Client: A phenylalanine sits on one of the helices at this site, with isoleucines and charged residues nearby. The target is a four helix bundle protein from the Patescibacteria group, possibly one domain of it: MGGYYKFEKLETWKRAREFLKVVYIISKDFPDDERFGLTSQMRRATLSIVLNIAEGSQRNSDKDFVRFLQISYGSLLEVVSCCYTAKDLGYLSEERFSFIYNKSHIVAKKINSLKKTLTK

My starting binder is this nanobody: QVQLVESGGGLVQAGGSLRLSCAASERTDSIKMMGWFRQAPGKEREFVAAIRWRSGRTDYADSVKGRFTISRDNNKNTISLQMNSLKPEDTAVYYCAASVLDAALNDEVFYNHWGQGTQVTVSS

Predicted starting complex, target first:
């Protein structure tokens, strides 16, 4: 069922995958003329969260892993900023904004908790 | 703020029936799907049944197909779960859930409103 790669067992990676699902569903309803604009940027940033957790997990040092987690956190902030932009432009209802915002908090907490474990 | 309140749980003999209800605290056109999940002691929460609000399309976990029926009442912002032919393995806390997303019915990640849960206990 998976578990061969270290990142497959990480709660942080699992929560980031869940967040990515939500971003893709929500951004699917953005206007077509944002396909290569806001939609593309949000999706790239969200994928970056997941990929950097995975890559960092294979690094030999905890210091390197933390560096990749910092990149993931920066990408998470980019997604949250895009959500505010989407709300300002009328692409996100208040209810959908709240949903994705709350999911982003789960990912932020998991990234920070993992970083603490690695830095003692 | 949408709050979900479950009712109808209780103790029942195997083979018996229960009907769960879930009411939303306020009307909102933003709700796209609602459903039921359950969690038995020591197990992860699992999908039971859900319904798309506008179309009425349903989905059921394989373990409950043919025994459970989900229905909606648009006038009351209420869903119900009729549970027939109950088995001891149906014992769990049953949670009502709702979503503002139109997404896969059986994936709990897409649900953003959750009830407090109601206990269903099926004795052998």
């Amino acid at each position: 069922m998976g578990g061969y790669y270290k990142f497959e067992k990480l709660e942080t990676w699992k929560r980031a995958r869940e967040f990515l699902k939500v971003v893709y569903i929500i951004s699917k309803d953005f206007p077509d003329d944002e396909r290569f604009g806001l939609t593309s940027q949000m999706r790239r940033a969200t994928l970056s969260i997941v990929l950097n957790i995975a890559e960092g997990s294979q690094r030999n040092s905890d210091k390197d892993f933390v560096r990749f987690l910092q990149i993931s956190y920066g990408s998470l902030l980019e997604v949250v900023s895009c959500c505010y932009t989407a709300k300002d432009l009328g692409y996100l209802s208040e209810e959908r904004f709240s949903f994705i915002y709350n999911k982003s908090h789960i990912v932020a907490k998991k990234i920070n908790s993992l970083k603490k474990t690695l830095t003692k | 703020q949408v709050q979900l309140v479950e009712s109808g749980g209780g103790l029942v003999q195997a083979g018996g029936s229960l009907r769960l209800s879930c009411a939303a605290s306020e009307r909102t056109d933003s709700i796209k799907m609602m459903g039921w999940f359950r969690q038995a002691p020591g197990k992860e929460r699992e999908f039971v049944a859900a319904i798309r609000w506008r179309s009425g399309r349903t989905d059921y976990a394989d373990s409950v197909k043919g025994r459970f029926t989900i229905s909606r009442d648009n006038n009351k912002n209420t869903i119900s779960l009729q549970m027939n032919s109950l088995k001891p393995e149906d014992t769990a806390v049953y949670y009502c859930a709702a979503s503002v997303l139109d997404a896969a019915l059986n994936d709990e990640v897409f649900y953003n409103h959750w009830g407090q849960g109601t206990q269903v206990t099926v004795s052998s």

Consultant: That phenylalanine is the target's F99. Numbering runs sequentially along each chain, with no antibody scheme. All structures and outcomes here come from computation, not from measurement. The nanobody's CDR3 loop makes most of the contacts, reaching the target's E18, K21, V22, I25 and I26 on one helix and E95, R96, F99 and K103 on another.

Client: What does K32->E + D107->A + F110->D do to the binder?

Consultant: K32, in CDR1, only grazes the target's R96. In CDR3, D107 forms a salt bridge with the target's K21, and F110 lies against K21, V22 and I25. This variant comes out far behind the start in the prediction, with no reliable placement on the target. Removing a salt bridge and putting a charge against hydrophobic residues are both plausible costs, but the swaps cannot be judged separately.

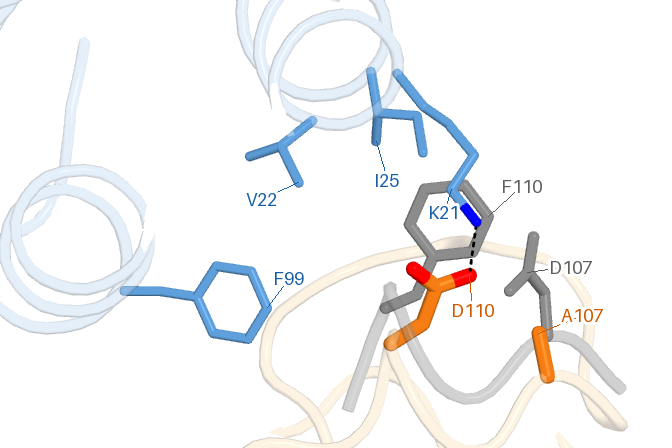
F110->D and D107->A near the target's K21, V22, I25 and F99, with old side chains gray, new ones orange and target residues blue. In every panel, a dashed line is a polar contact in that particular model; a bond that most other predictions lack is treated as absent in the text.

Client: How about N112->T?

Consultant: The binder's N112, in CDR3, rests against the target's F99. The prediction puts this variant about level with the start, which remains the running best. Threonine still meets F99, and a backbone hydrogen bond from the binder's V109 to the target's K103 disappears at no evident net cost. One small polar side chain seems about as suitable as the other.

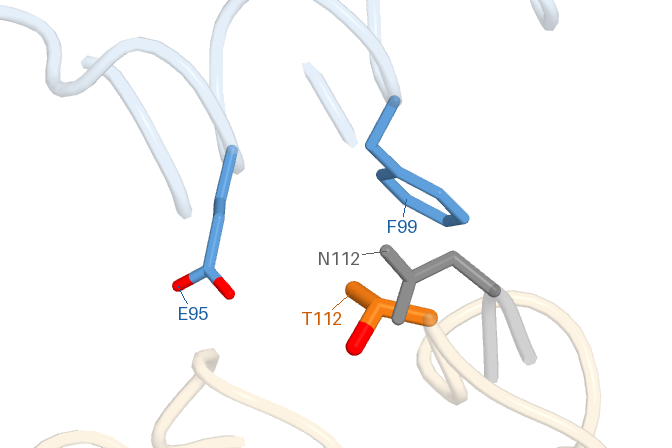
N112->T with the target's E95 and F99.

Client: And W53->L?

Consultant: The binder's W53 is in CDR2 and has no consistent contact with the target. The predicted result is essentially a tie, so the swap is not kept. Leucine stays clear of the target too, which probably explains why shrinking the side chain matters so little.

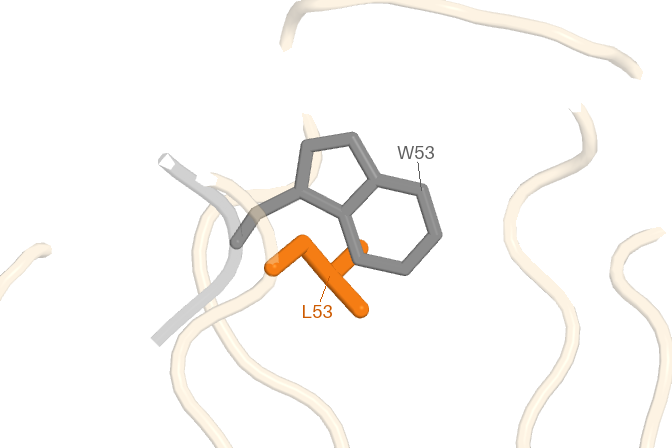
W53->L, with no target residue near enough to draw.

Client: What happens with S30->G + V100->T + Y111->T?

Consultant: The binder's S30, in CDR1, touches the target's E95. In CDR3, V100 nestles against E95, R96 and F99, with a backbone hydrogen bond to R96, while Y111 just brushes F99. The variant falls far behind in the prediction, and no convincing complex emerges. Threonine resembles valine in shape but brings a hydroxyl to a snug contact, which may be costly, though the other swaps could also be responsible.

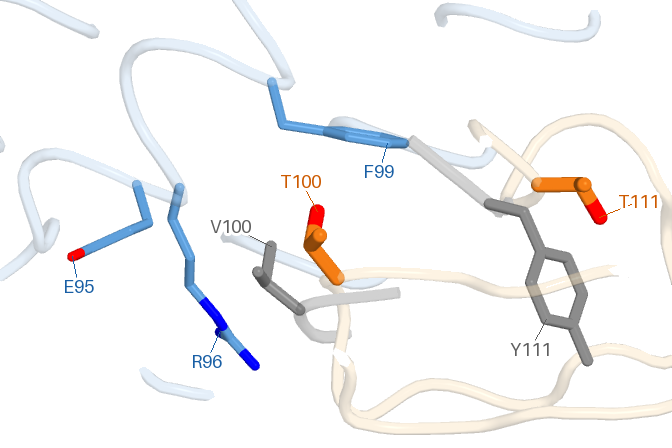
V100->T and Y111->T beside the target's E95, R96 and F99.

Client: What about S30->F?

Consultant: Again the old serine touches the target's E95. This variant comes out ahead in the prediction and becomes the running best. Phenylalanine meets the same glutamate and gains no new partner. The likely benefit is a broader surface against the carbon portion of E95, since even a charged side chain offers some nonpolar area.

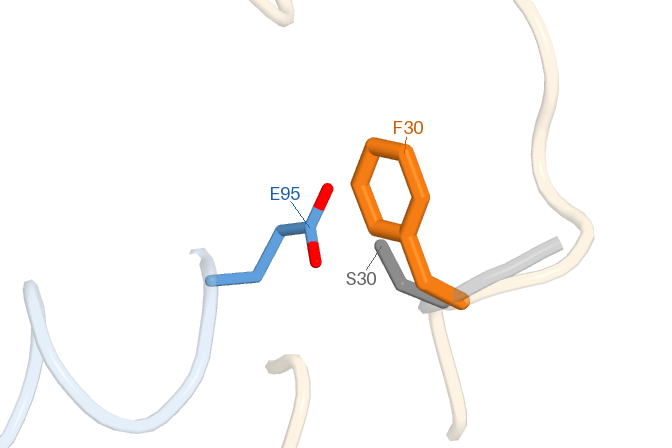
S30->F next to the target's E95.

Client: With F30 in place, how does S99->V + D102->M + V109->E fare?

Consultant: All are in the binder's CDR3. Its S99 skims the target's F99, and D102 skims I25 and R96. V109 leans on the target's E18 and hydrogen bonds to K103 through its backbone. The prediction leaves this variant far behind the running best, without a trustworthy binding position. A glutamate beside E18 could be repelled, but the other swaps might equally disturb the loop.

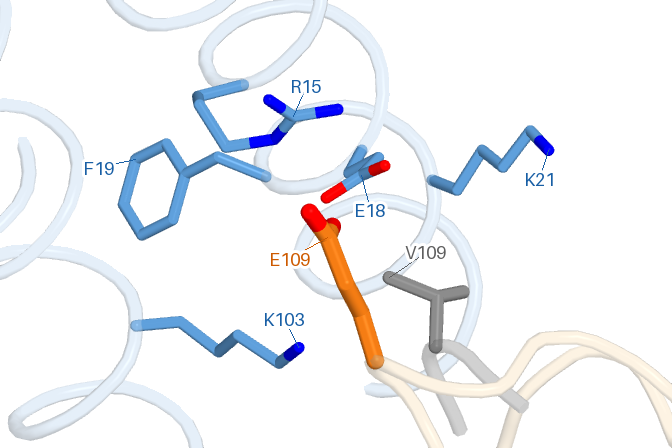
V109->E, laid onto the earlier design's pose, with the target's R15, E18, F19, K21 and K103.

Client: What does L101->D do?

Consultant: The binder's L101, in CDR3, spans both helices, touching the target's I25, I26, R96 and F99. With this lone swap the design lands far behind in the prediction, and its position on the target becomes uncertain. Although R96 offers a positive charge nearby, the surroundings are largely hydrophobic. Aspartate would probably have to shed water there while also losing leucine's packing.

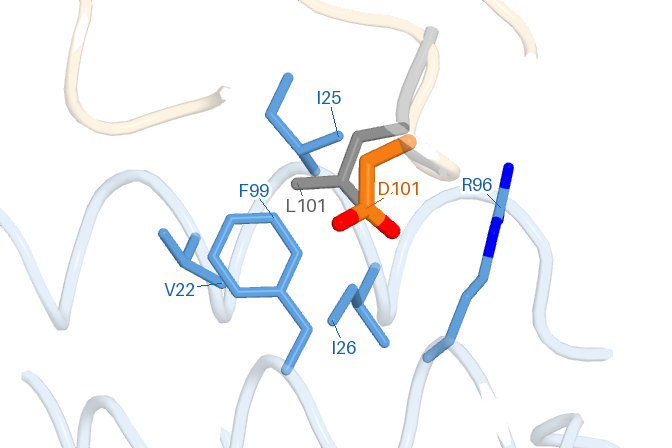
L101->D, laid onto the earlier design's pose, among the target's V22, I25, I26, R96 and F99.

Client: And V109->F?

Consultant: The valine has its contact with the target's E18 and its backbone bond to K103. The variant comes out behind in the prediction. Phenylalanine keeps both and also packs against the target's R15, F19, V22, K103 and I106. Elsewhere, the binder's L101 gains V22 and its Y111 gains a backbone bond to K103. However, L101 loses I25, the binder's V100 loses both its packing and its hydrogen bond with R96, and its D107 approaches the like-charged E18. The ring seems to win its contacts by shifting the loop away from better ones.

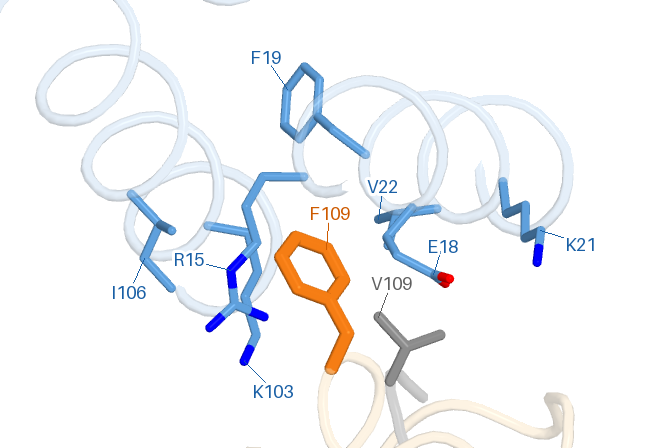
V109->F with the target's R15, E18, F19, K21, V22, K103 and I106.

Client: What about V109->E by itself?

Consultant: This replaces the same valine beside the target's E18. In the prediction it trails far behind the running best. Glutamate keeps the backbone bond to K103 and forms a salt bridge with the target's K21, but it sits close to E18's negative charge, and the binder's L101 again loses I25. Repulsion probably adds to the disturbance of the loop. Both replacements suggest that this spot suits a compact, uncharged residue.

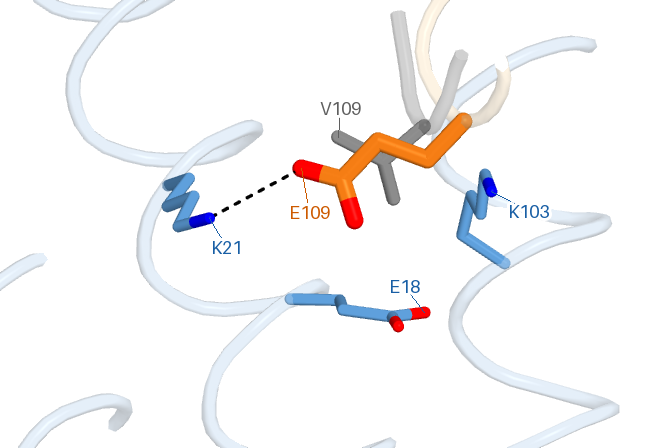
V109->E with the target's E18, K21 and K103.

Client: How does D102->N do?

Consultant: The binder's D102 has only glancing contact with the target's I25 and R96. The prediction shows no real change, and aspartate stays. Asparagine makes the same faint contacts, so the negative charge appears to contribute little.

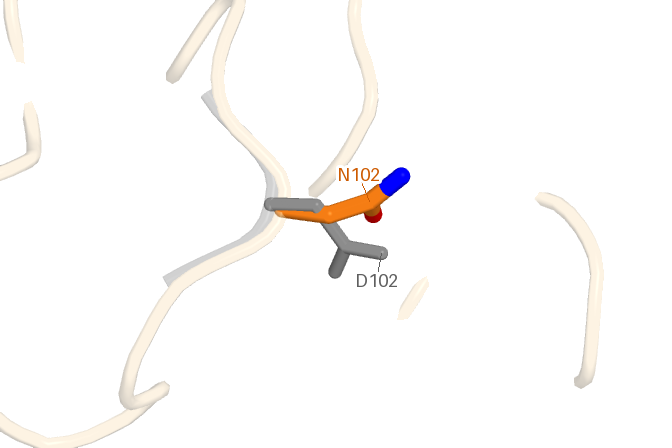
D102->N, with no target residue close enough to be shown.

Client: And N112->G?

Consultant: The binder's asparagine still rests on the target's F99. Here the variant comes out ahead in the prediction, so G112 joins F30 in the running best. Glycine hardly reaches F99, so added contact does not explain the gain. Perhaps losing the side chain relieves crowding, or lets the backbone adopt a shape that asparagine and threonine both disfavor.

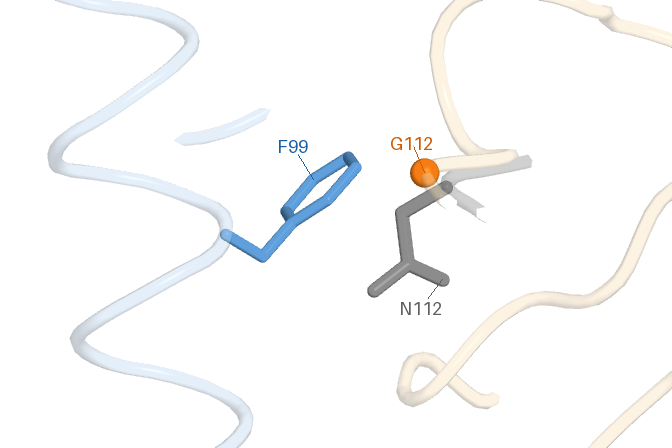
N112->G beside the target's F99.

Client: What comes of K32->E + W53->L + A104->P?

Consultant: The binder's K32 grazes the target's R96, while neither W53 nor A104, in CDR3, keeps any contact with the target. The prediction places this variant ahead, and all its swaps carry into the running best. E32 forms a salt bridge with R96, replacing a like-charge pairing. P104 lightly touches the target's I25 and may stiffen the loop, while L53 remains out of contact. The salt bridge is an appealing explanation, and W53->L alone was neutral earlier, but nothing separates the effects of E32 and P104. K32->E also appeared in the opening variant, so a group's outcome says little about any one member.

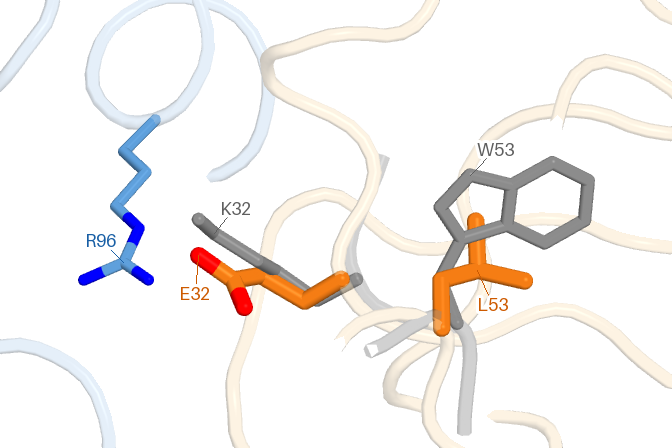
K32->E and W53->L, with the target's R96.

Client: What about F30->S + P104->A + G112->N?

Consultant: These restore starting residues. The binder's F30 lies against the target's E95, P104 brushes I25, and G112 brushes F99. The combination comes out far behind in the prediction. Serine still touches E95, alanine loses I25, and asparagine settles back against F99. This agrees with the earlier gains from F30 and G112, but leaves proline's share unknown.

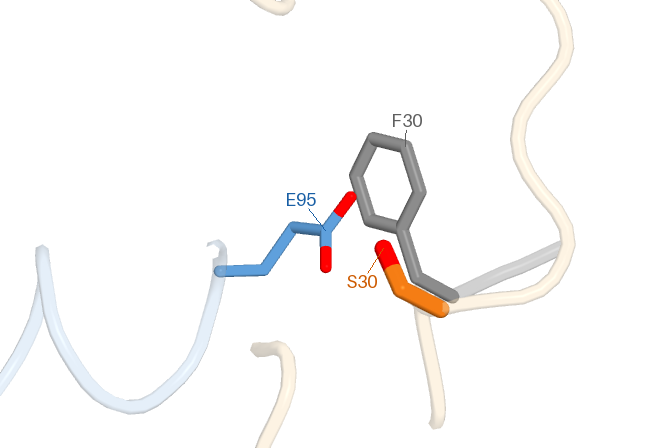
F30->S next to the target's E95.

Client: And G112->N alone?

Consultant: The binder's glycine makes only that faint contact with the target's F99. The variant ends up behind in the prediction, though by less than the combined reversal. Asparagine regains fuller contact with F99, yet the design is worse for it. Glycine's advantage therefore holds alongside the newer swaps, perhaps through spare room or backbone freedom.

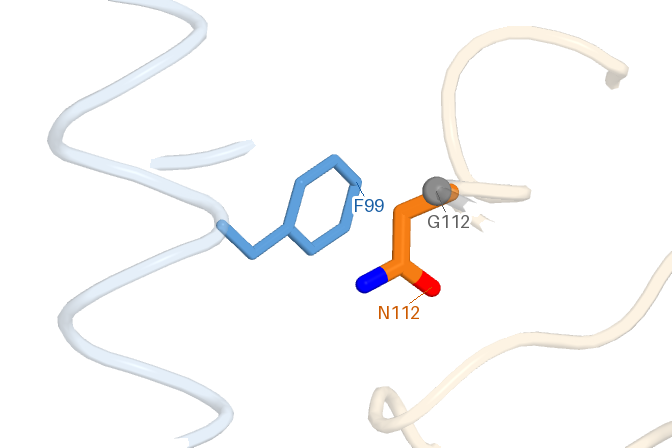
G112->N beside the target's F99.

Client: What does L101->F do?

Consultant: The binder's leucine sits among the target's I25, I26, R96 and F99. This variant comes out behind the running best in the prediction. Phenylalanine reaches the same residues, but the binder's V100 loses the target's F99, and its V109 loses the backbone bond to K103. The larger ring probably nudges the loop out of place. Taken with the aspartate result, this suggests that both hydrophobicity and size matter here.

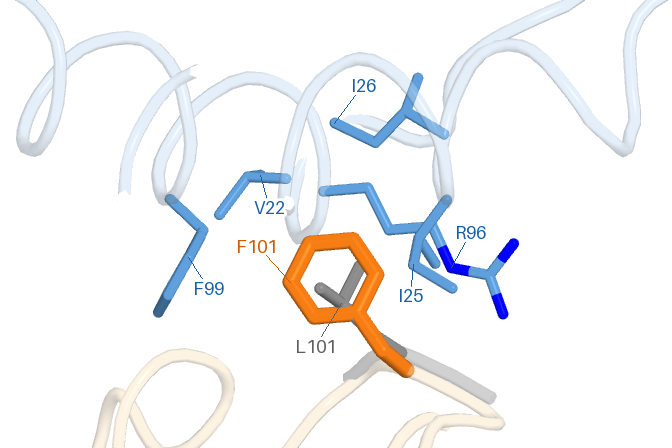
L101->F among the target's V22, I25, I26, R96 and F99.

Client: Which design is best overall?

Consultant: The one carrying S30->F + K32->E + W53->L + A104->P + N112->G. It comes out far ahead of the start in the prediction, with a confidently modelled interface: QVQLVESGGGLVQAGGSLRLSCAASERTDFIEMMGWFRQAPGKEREFVAAIRLRSGRTDYADSVKGRFTISRDNNKNTISLQMNSLKPEDTAVYYCAASVLDAPLNDEVFYGHWGQGTQVTVSS

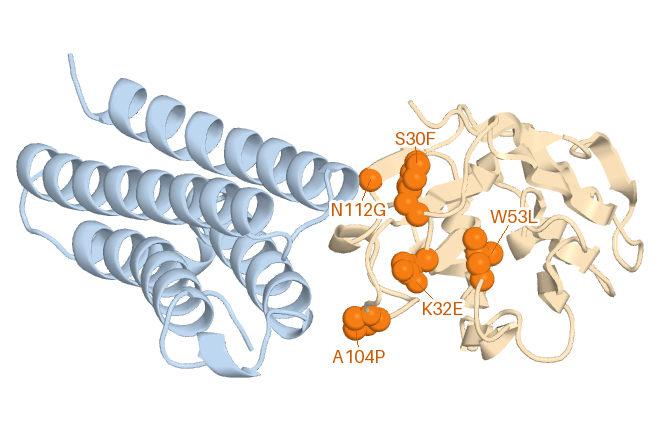
The whole final complex, with the target pale blue, the binder pale orange and side chains that differ from the start as orange spheres.

Client: So what does this target want from a binder?

Consultant: The predictions favor a closely fitted hydrophobic CDR3 with complementary charges around it. The binder's L101 suits the target's I25, I26, R96 and F99, and a compact V109 suits the spot beside E18. The binder's V100 against E95, R96 and F99, its A103 against I25, and its F110 against K21, V22 and I25 complete that surface, though none was tested alone. The same caution applies to P104 and to the salt bridges from the binder's D107 and E32 to the target's K21 and R96.

The predictions also favor phenylalanine at binder position 30, over the target's E95, and glycine at 112, near F99. Positions 53 and 102 tolerate the swaps tried. At 101 and 109, the predictions argue against both acidic residues and bulky rings, even where these add a salt bridge or extra contacts.